# Nanobody Side Chains on the Surface of CsbD

The target is the general stress protein CsbD from Myroides, or possibly one domain of it. The binder is a nanobody of 115 residues. Numbering is sequential along each chain, not an antibody scheme.

Target sequence: MNNNQRLEVVKISNWDESSKKLKEQFSQLTDVDLKYEVGRENDLLNRLEKKMNKKRSEVIDLINKYEKQSKV

Starting nanobody: EVQLVESGGGLVQAGESLRLSCAASGSLSNIVSMGWYRQPPGKQREGVAAIPSFMGITYAESVKGRFAISKANAKNTVYLQMNSLRPEDTAVYYCKVGDDRGDYWGQGTQVTVSS

Structure prediction before any mutation:
């Protein structure tokens, strides 16, 4: 486990599917709120924190959850 | 203080490959994202590839299938493998690391792809 496990298995995002799942669970979210651009990750997090009234850690956990559920 | 040092740029012919490296030094806490931007001549800086902490790897559409981003966690180092290079990939490439305090940028490394 220890030495070669330092290289993470790198999964390509399926943000189209993950953001759709977020929108289904949190109906206040719009497509604009969920728009992601490469390199603008803090902008996405800032919008979702405000719109969902949640801490950054909670938003991160939710996104990670749906990314894990989404097919590559 | 965090410093980012890019390396690996250069002049190559179309169809060739380059690998960029970015070594981060200093203390980083709560990394949000590690990635690469580029600025083509006379154009605005644009995102190329990112490894966010909270989602999977993302790529700009123009580089999908040709570029591969990776990282070595123990070294705070991010890489960009650039295959099948085209003249339109010519740009200054910048490493970016974001944490909960803000963004840190490298000084840039020139990549020039001749036809």
């Amino acid at each position: 486990m220890n030495n070669n496990q330092r290289l993470e298995v790198v999964k390509i995002s399926n943000w189209d599917e993950s953001s759709k799942k977020l929108k289904e669970q949190f109906s206040q979210l719009t497509d604009v709120d969920l728009k992601y651009e490469v390199g603008r990750e803090n902008d996405l997090l800032n919008r979702l924190e405000k719109k969902m009234n949640k801490k950054r850690s909670e938003v991160i956990d939710l996104i990670n959850k749906y990314e894990k559920q989404s097919k590559v | 203080e965090v410093q980012l040092v890019e390396s690996g740029g250069g002049l190559v012919q179309a169809g060739e490959s380059l690998r960029l490296s970015c070594a981060a030094s200093g203390s980083l806490s709560n990394i949000v994202s590690m990635g690469w931007y580029r600025q083509p001549p006379g154009k605005q800086r644009e995102g190329v590839a990112a490894i966010p902490s909270f989602m999977g790897i993302t790529y700009a559409e123009s580089v999908k299938g040709r570029f591969a981003i990776s990282k070595a966690n123990a070294k705070n180092t991010v890489y960009l493998q650039m295959n099948s290079l085209r003249p339109e990939d010519t740009a200054v490439y910048y490493c970016k690391v974001g944490d909960d305090r803000g963004d840190y940028w490298g000084q840039g490394t020139q990549v020039t792809v001749s036809s």

Every structure and every verdict below comes from computation; no binding has been measured.

## The site

The target offers a loop running from Glu8 to Ser13, a second loop from Tyr36 to Arg40, and helical surface that includes Glu41, Leu45, Ile60, Ile63 and Glu67. It mixes greasy patches with charged and polar groups.

In the starting model, the binder's second CDR did most of the work. Its Phe54 lay against target Glu41, Leu45, Ile60 and Ile63, and its Met55 against target Trp15, Tyr36 and Glu67. The binder's Gly56 made a backbone hydrogen bond to target Glu67. Ile57 covered target Val10 and paired backbone to backbone with target Lys11 and Ser13. Thr58 hydrogen-bonded to target Tyr36, and Tyr59 rested on target Ile12. Elsewhere, binder Ser33 hydrogen-bonded to target Glu41, framework Lys71 formed a salt bridge with target Glu8, and Lys96 in the third CDR reached the backbone of target Gly39.

## S33H, I57S, K96P and D99A

This variant touched all three CDRs. Ser33 had bonded to target Glu41, Ile57 had covered target Val10, Lys96 had held the backbone of target Gly39, and Asp99 had only brushed target Asn42.

The combination is expected to reduce affinity sharply, so the starting design remained the best so far. The model gave no dependable placement, leaving no new contacts to read. Trading greasy Ile57 for polar serine beside target Val10 may have contributed, but four swaps came together.

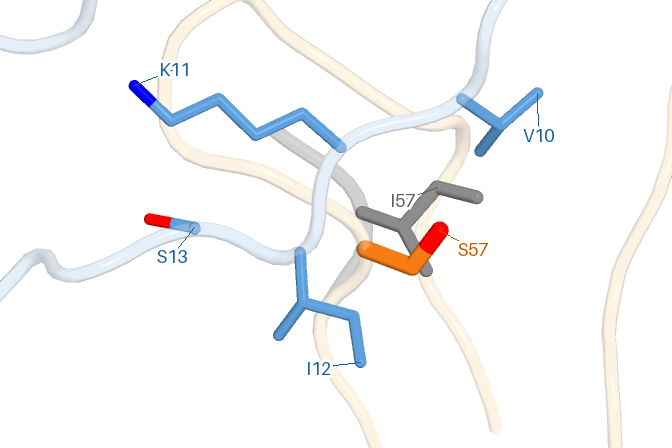
I57S laid onto the earlier design's pose, near target Val10, Lys11, Ile12 and Ser13; the old side chain is gray, the new one orange and the target's residues blue. In every panel, a dashed line is a polar contact in that particular model; the text follows the consensus of the predictions, so the two can differ.

## D99T

Here Asp99, in the third CDR, was replaced alone. It had made only slight contact with target Asn42.

The swap is predicted to stabilize the complex, and Thr99 was carried forward. The binder's backbone at this position now hydrogen-bonded to target Asn42. That new bond probably accounts for some of the gain, though it does not come from the threonine side chain itself.

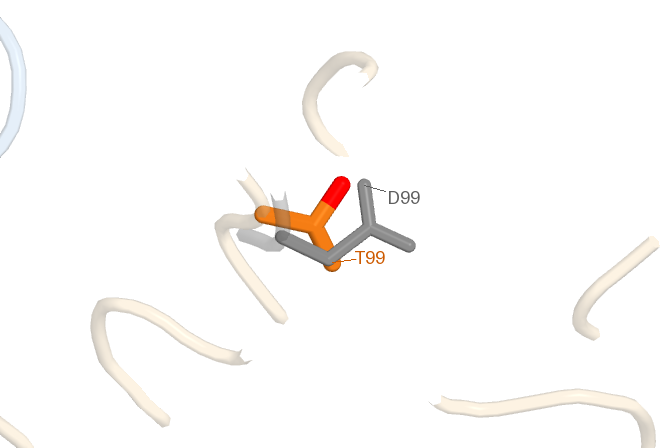
D99T, with no target residue close enough to be drawn.

## I51V, P52Y, G56A and D100N

Three of these swaps fell in the second CDR. Ile51 had no steady contact with the target, Pro52 sat against target Glu41, and Gly56 gave its backbone bond to target Glu67. In the third CDR, Asp100 formed a salt bridge with target Arg56.

Together they are predicted to destabilize the complex severely, and the best design so far stood. No reliable pose emerged. D100N gave up a negative charge opposite target arginine, a plausible cost, but the other swaps cloud the picture.

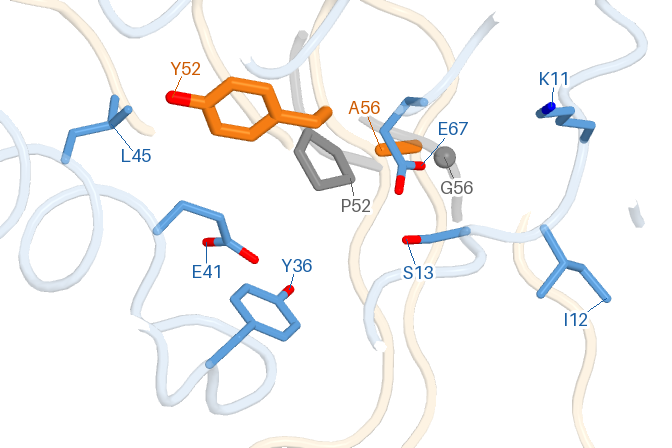
P52Y and G56A laid onto the earlier design's pose, near target Lys11, Ile12, Ser13, Tyr36, Glu41, Leu45 and Glu67.

## A50M, T58Y, Y59I and D100I

Ala50 had grazed target Tyr36, Val38, Gly39 and Glu41. Thr58 hydrogen-bonded to target Tyr36, Tyr59 covered target Ile12, and Asp100 held its salt bridge with target Arg56.

A large loss of affinity is expected, and none of the four was kept. This time the contacts could be read. Met50 and Tyr58 both reached target Val38, but Tyr58 lost the hydrogen bond to target Tyr36, Ile59 found no steady partner, and Ile100 only skimmed target Asn42 and Arg56. Small gains also appeared at binder Tyr37, Ile51 and Met55. The likeliest reading is that added greasy contact did not repay the lost polar bonds.

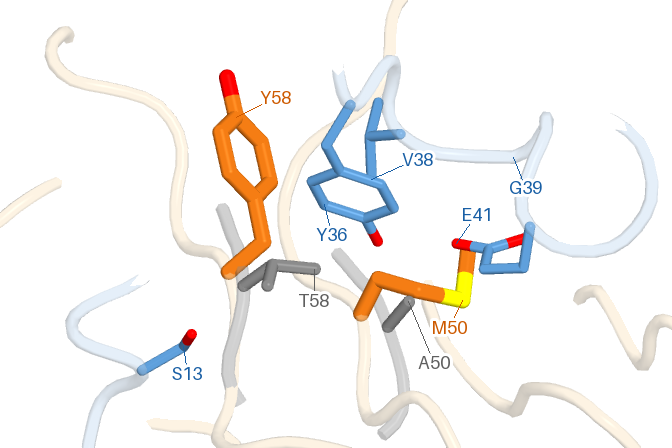
T58Y and A50M, near target Ser13, Tyr36, Val38, Gly39 and Glu41.

## S33P, S53K, T58S and T99F

Ser33 was bonded to target Glu41, Thr58 to target Tyr36, and Thr99 to target Asn42 through its backbone. Ser53 had no steady contact.

The set is expected to reduce affinity by a wide margin, so Thr99 and its neighbors stayed. No trustworthy arrangement was left to inspect. Proline cannot offer the side-chain hydrogen bond that Ser33 gave target Glu41, which may be part of the cost.

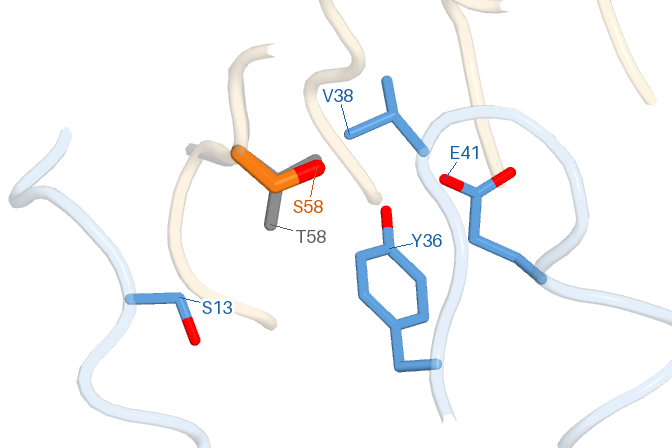
T58S laid onto the earlier design's pose, near target Ser13, Tyr36, Val38 and Glu41.

## V32H, A50Y, F54L and T58V

Val32, in the first CDR, lay on target Glu41 and Asn42. Ala50 lightly met the loop around target Val38, Phe54 covered target Glu41, Leu45, Ile60 and Ile63, and Thr58 bonded to target Tyr36.

This variant is predicted to destabilize the complex strongly; it was set aside. The model could not place it with confidence. Leucine is greasy but lacks phenylalanine's aromatic ring, so F54L is one candidate cause among four.

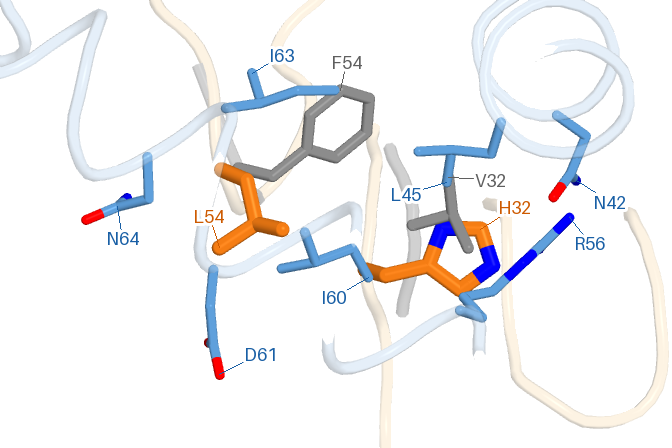
F54L and V32H laid onto the earlier design's pose, near target Asn42, Leu45, Arg56, Ile60, Asp61, Ile63 and Asn64.

## G56A

Gly56 was tested alone, with its backbone hydrogen bond to target Glu67 at stake. Alanine adds a single methyl group.

Even so, affinity is expected to fall steeply, and glycine was retained. The variant lost the bond to target Glu67, while Ala56 pressed against target Lys11, Ile12 and Ser13. Glycine's lack of a side chain seems to matter here.

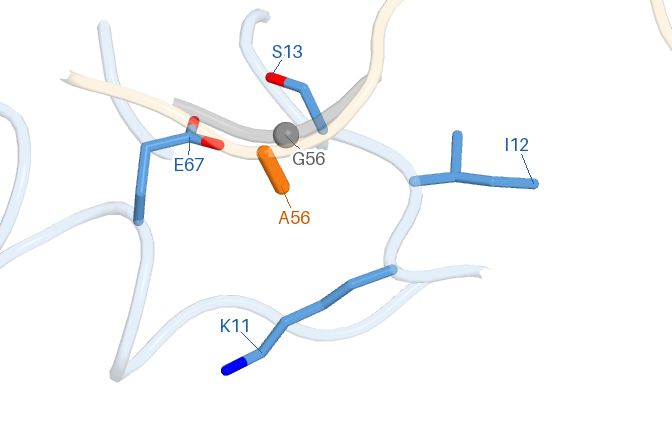
G56A, near target Lys11, Ile12, Ser13 and Glu67.

## V32K

This single swap put a long, positively charged side chain where small, greasy Val32 had rested on target Glu41 and Asn42.

The result is predicted to destabilize the complex badly, so Val32 stayed. With no settled pose, the new contacts are unknown. Lysine's charge might have been expected to suit target Glu41; its length, or the cost of burying that charge, may have outweighed any attraction.

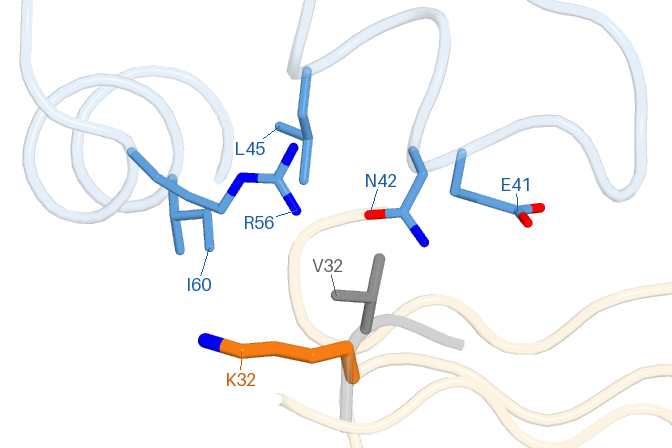
V32K laid onto the earlier design's pose, near target Glu41, Asn42, Leu45, Arg56 and Ile60.

## G56K

Position 56 was changed alone again, now from glycine to lysine. The reference contact was still the backbone bond to target Glu67.

Affinity is once more expected to drop greatly, and the swap was not adopted. Yet Lys56 kept that backbone bond, added a side-chain hydrogen bond to the backbone of target Glu67, and touched target Lys11, Ile12 and Ser13. The extra contacts do not explain the loss. As with alanine, a side chain crowding the target's loop is a reasonable suspicion.

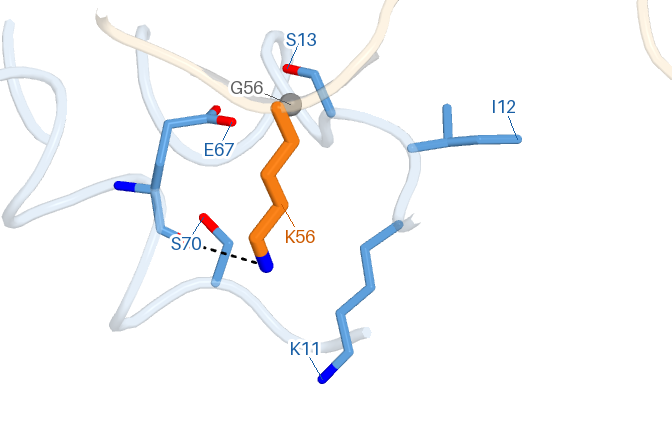
G56K, near target Lys11, Ile12, Ser13, Glu67 and Ser70.

## V32I, F54V, G56L and Y59G

Val32 covered target Glu41 and Asn42, Phe54 spanned the helical patch around target Leu45 and Ile63, Gly56 bonded to target Glu67, and Tyr59 lay on target Ile12.

The four swaps are predicted to destabilize the complex heavily, leaving the best design so far unchanged. The pose was too uncertain to interpret. G56L again gave position 56 a side chain, a likely contributor, though the separate costs cannot be divided.

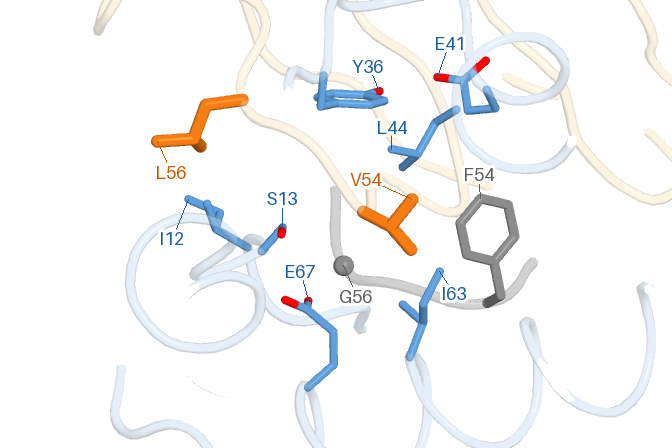
F54V and G56L laid onto the earlier design's pose, near target Ile12, Ser13, Tyr36, Glu41, Leu44, Ile63 and Glu67.

## K96T

Lys96, near the start of the third CDR, used its side chain to hydrogen-bond to the backbone of target Gly39. It was replaced alone by the shorter, uncharged threonine.

The swap is expected to enhance affinity, and Thr96 joined Thr99 in the best design so far. Thr96 made no steady contact with the target, so the contacts do not explain the gain. Perhaps holding a flexible, charged lysine in place cost more than its bond returned.

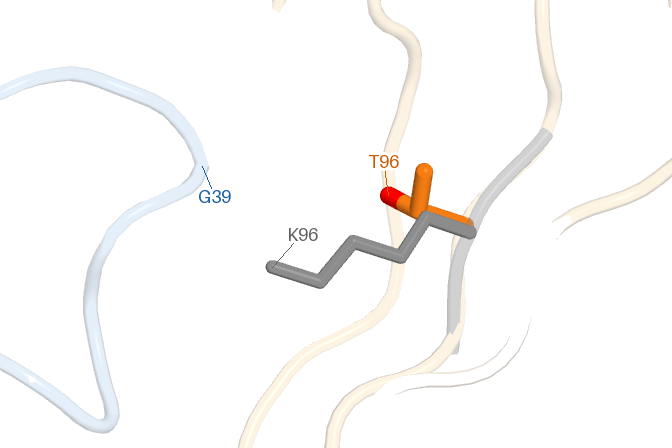
K96T, near target Gly39.

## M55Y, I57A, T58V and T99D

Met55 touched target Trp15, Tyr36 and Glu67. Ile57 paired with the backbone of target Lys11 and Ser13, Thr58 bonded to target Tyr36, and Thr99 bonded to target Asn42 through its backbone.

A severe loss of stability is predicted for the complex, and all four residues were retained. Nothing firm could be seen of the new interface. Valine cannot make Thr58's side-chain hydrogen bond, which may have hurt, but T99D also reversed an earlier gain.

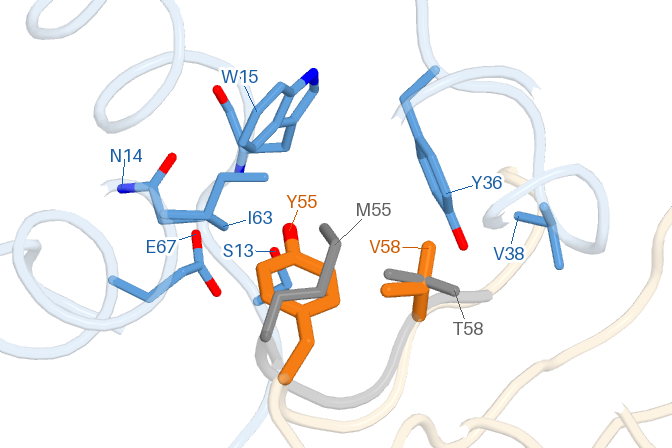
M55Y and T58V laid onto the earlier design's pose, near target Ser13, Asn14, Trp15, Tyr36, Val38, Ile63 and Glu67.

## M34I, G98A, D100N and R101D

Met34 and Arg101 had no steady contact with the target. Gly98 came close to target Asn42, and Asp100, no longer in a firm salt bridge, only grazed target Arg56.

This combination is expected to enhance affinity, and all four swaps were carried forward. Asn100 now hydrogen-bonded to target Arg56; Ala98 still just met target Asn42, while Ile34 and Asp101 stayed without steady contacts. The new bond is the clearest visible gain, but it cannot be given sole credit.

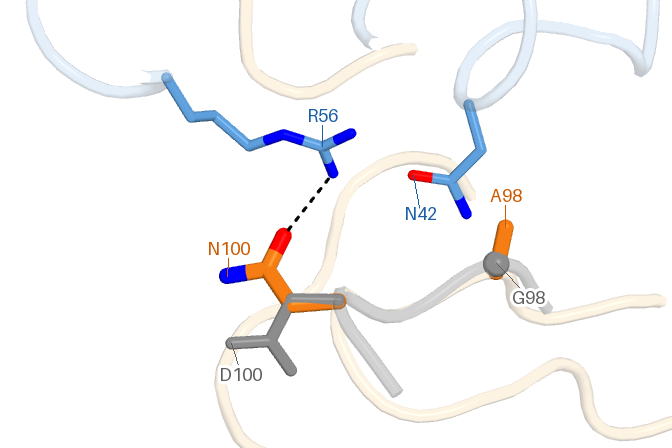
D100N and G98A, near target Asn42 and Arg56.

## S53D, M55A, T58V and D101S

Ser53 and Asp101 had no steady contact. Met55 covered target Trp15, Tyr36 and Glu67, while Thr58 bonded to target Tyr36.

The variant is predicted to destabilize the complex, plainly though less drastically than many others, and it was not adopted. Ala55 kept only target Glu67. Val58 touched target Tyr36 and Val38 without the hydrogen bond, and Asp53 barely reached target Ile60 and Asn64. Phe54 gained target Tyr36 and Leu44, but Pro52 lost target Glu41. The shorter side chain at 55 probably left greasy surface uncovered.

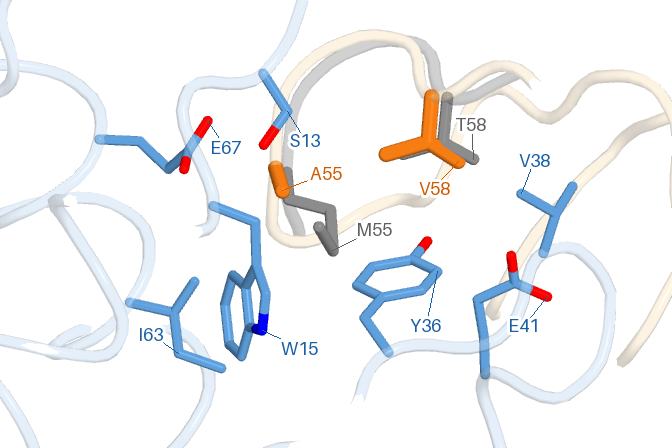
M55A and T58V, near target Ser13, Trp15, Tyr36, Val38, Glu41, Ile63 and Glu67.

## M55I, I57T, Y59N and N100V

Met55 covered target Trp15, Tyr36 and Glu67; Ile57 covered target Val10; Tyr59 lay on target Ile12; and Asn100 hydrogen-bonded to target Arg56.

Together the swaps are expected to reduce affinity greatly, so the best design so far held. No dependable pose was available. Valine at 100 cannot hydrogen-bond to target Arg56 through its side chain, one probable loss among several.

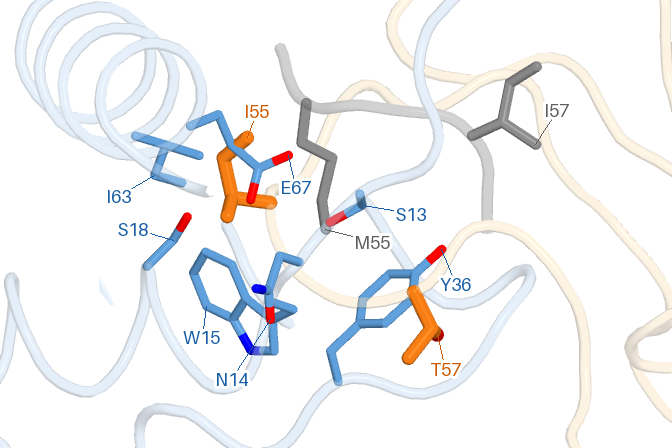
M55I and I57T laid onto the earlier design's pose, near target Ser13, Asn14, Trp15, Ser18, Tyr36, Ile63 and Glu67.

## F54S

Phe54 was replaced alone by small, polar serine. The phenylalanine had covered target Glu41, Leu45, Ile60 and Ile63.

The complex is predicted to be strongly destabilized, and Phe54 was kept. The model lost its confident placement. Serine offers neither the size nor the greasy surface to cover this patch, the likely reason.

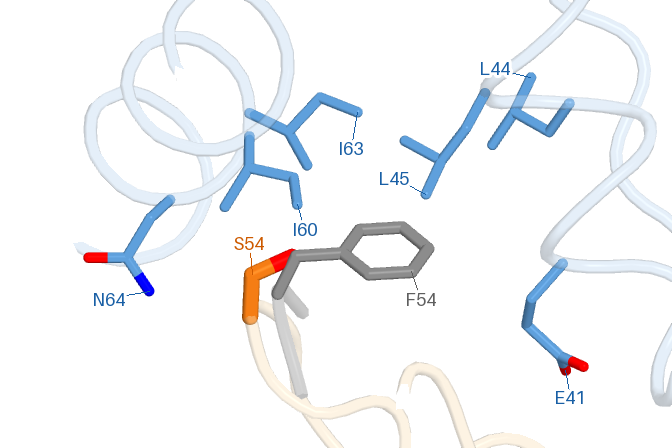
F54S laid onto the earlier design's pose, near target Glu41, Leu44, Leu45, Ile60, Ile63 and Asn64.

## F54T

The same position was tested alone with threonine, slightly larger than serine but still polar and without a ring. The contacts at risk were again target Glu41, Leu45, Ile60 and Ile63.

Affinity is expected to suffer a large reduction, and this swap was not retained either. Its pose was equally unsettled. One extra methyl group evidently did not replace the missing aromatic surface.

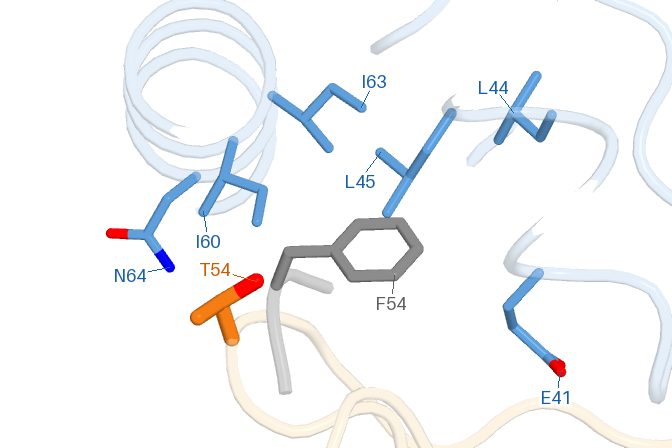
F54T laid onto the earlier design's pose, near target Glu41, Leu44, Leu45, Ile60, Ile63 and Asn64.

## A50H, P52K, M55H and I57K

Ala50 lightly met target Tyr36, Val38 and Glu41, and Pro52 rested on target Glu41. Met55 covered target Trp15, Tyr36 and Glu67, and Ile57 covered target Val10.

These swaps are predicted to destabilize the complex severely, and none was adopted. No clear interface remained to examine. Placing charged lysine at 57, against target Val10, is one likely fault, but the variant does not isolate it.

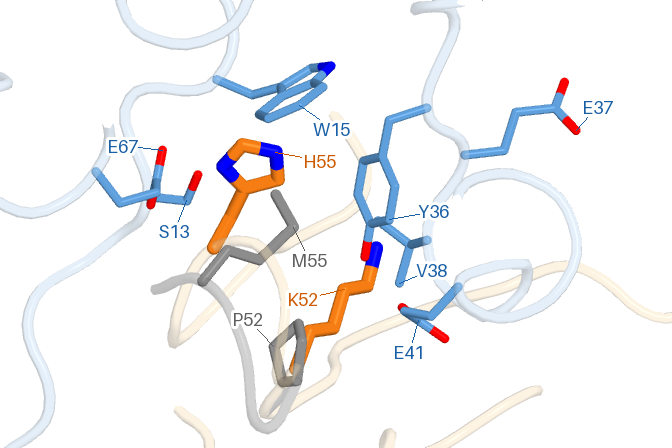
M55H and P52K laid onto the earlier design's pose, near target Ser13, Trp15, Tyr36, Glu37, Val38, Glu41 and Glu67.

## The best design overall

The best design carries D99T, K96T, M34I, G98A, D100N and R101D. It is expected to bind far more strongly than the starting nanobody, and its modelled interface is confident.

Final nanobody: EVQLVESGGGLVQAGESLRLSCAASGSLSNIVSIGWYRQPPGKQREGVAAIPSFMGITYAESVKGRFAISKANAKNTVYLQMNSLRPEDTAVYYCTVATNDGDYWGQGTQVTVSS

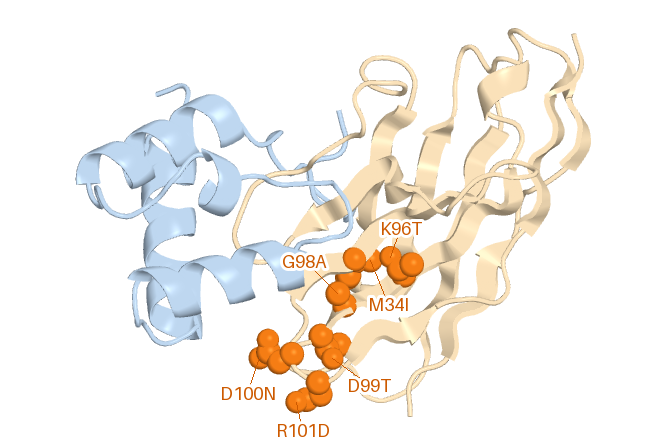
The whole final complex, with the target pale blue, the binder pale orange and the side chains that differ from the start shown as orange spheres.

## What this target wants from a binder

The predictions favor leaving the second CDR largely alone. Phe54 is its clearest anchor: serine and threonine each failed alone, and leucine and valine failed in combinations. The patch of target Leu45, Ile60 and Ile63 appears to want an aromatic ring. Gly56 should stay glycine, since alanine and lysine each failed alone, even when lysine kept the bond to target Glu67.

Val32 is best kept small and greasy. Lysine failed there alone; histidine and isoleucine failed only in company, so they are less certain.

Other preferences rest on combined swaps. Ile57 suits greasy target Val10, Met55 spans target Trp15 and Tyr36, Thr58 hydrogen-bonds to target Tyr36, and Tyr59 covers target Ile12. No replacement at these positions appeared in a winning variant, but none was tested alone. The same caution applies to keeping Ser33 and Pro52 near target Glu41, and Ala50 beside the loop at target Val38.

The third CDR is where change paid. Threonine is favored at 96 and 99, each supported by a single swap. At 100, a polar side chain facing target Arg56 looks sensible: asparagine appeared in the best design, while isoleucine and valine appeared only in losing sets. Asparagine also appeared in one losing set, alongside G56A, which failed by itself. The separate value of M34I, G98A and R101D remains unknown.

Above all, the predictions advise against filling the space at Gly56, shrinking Phe54 or putting charge at Val32. They also warn against counting contacts: Lys56 gained them and lost, while Thr96 gave one up and won.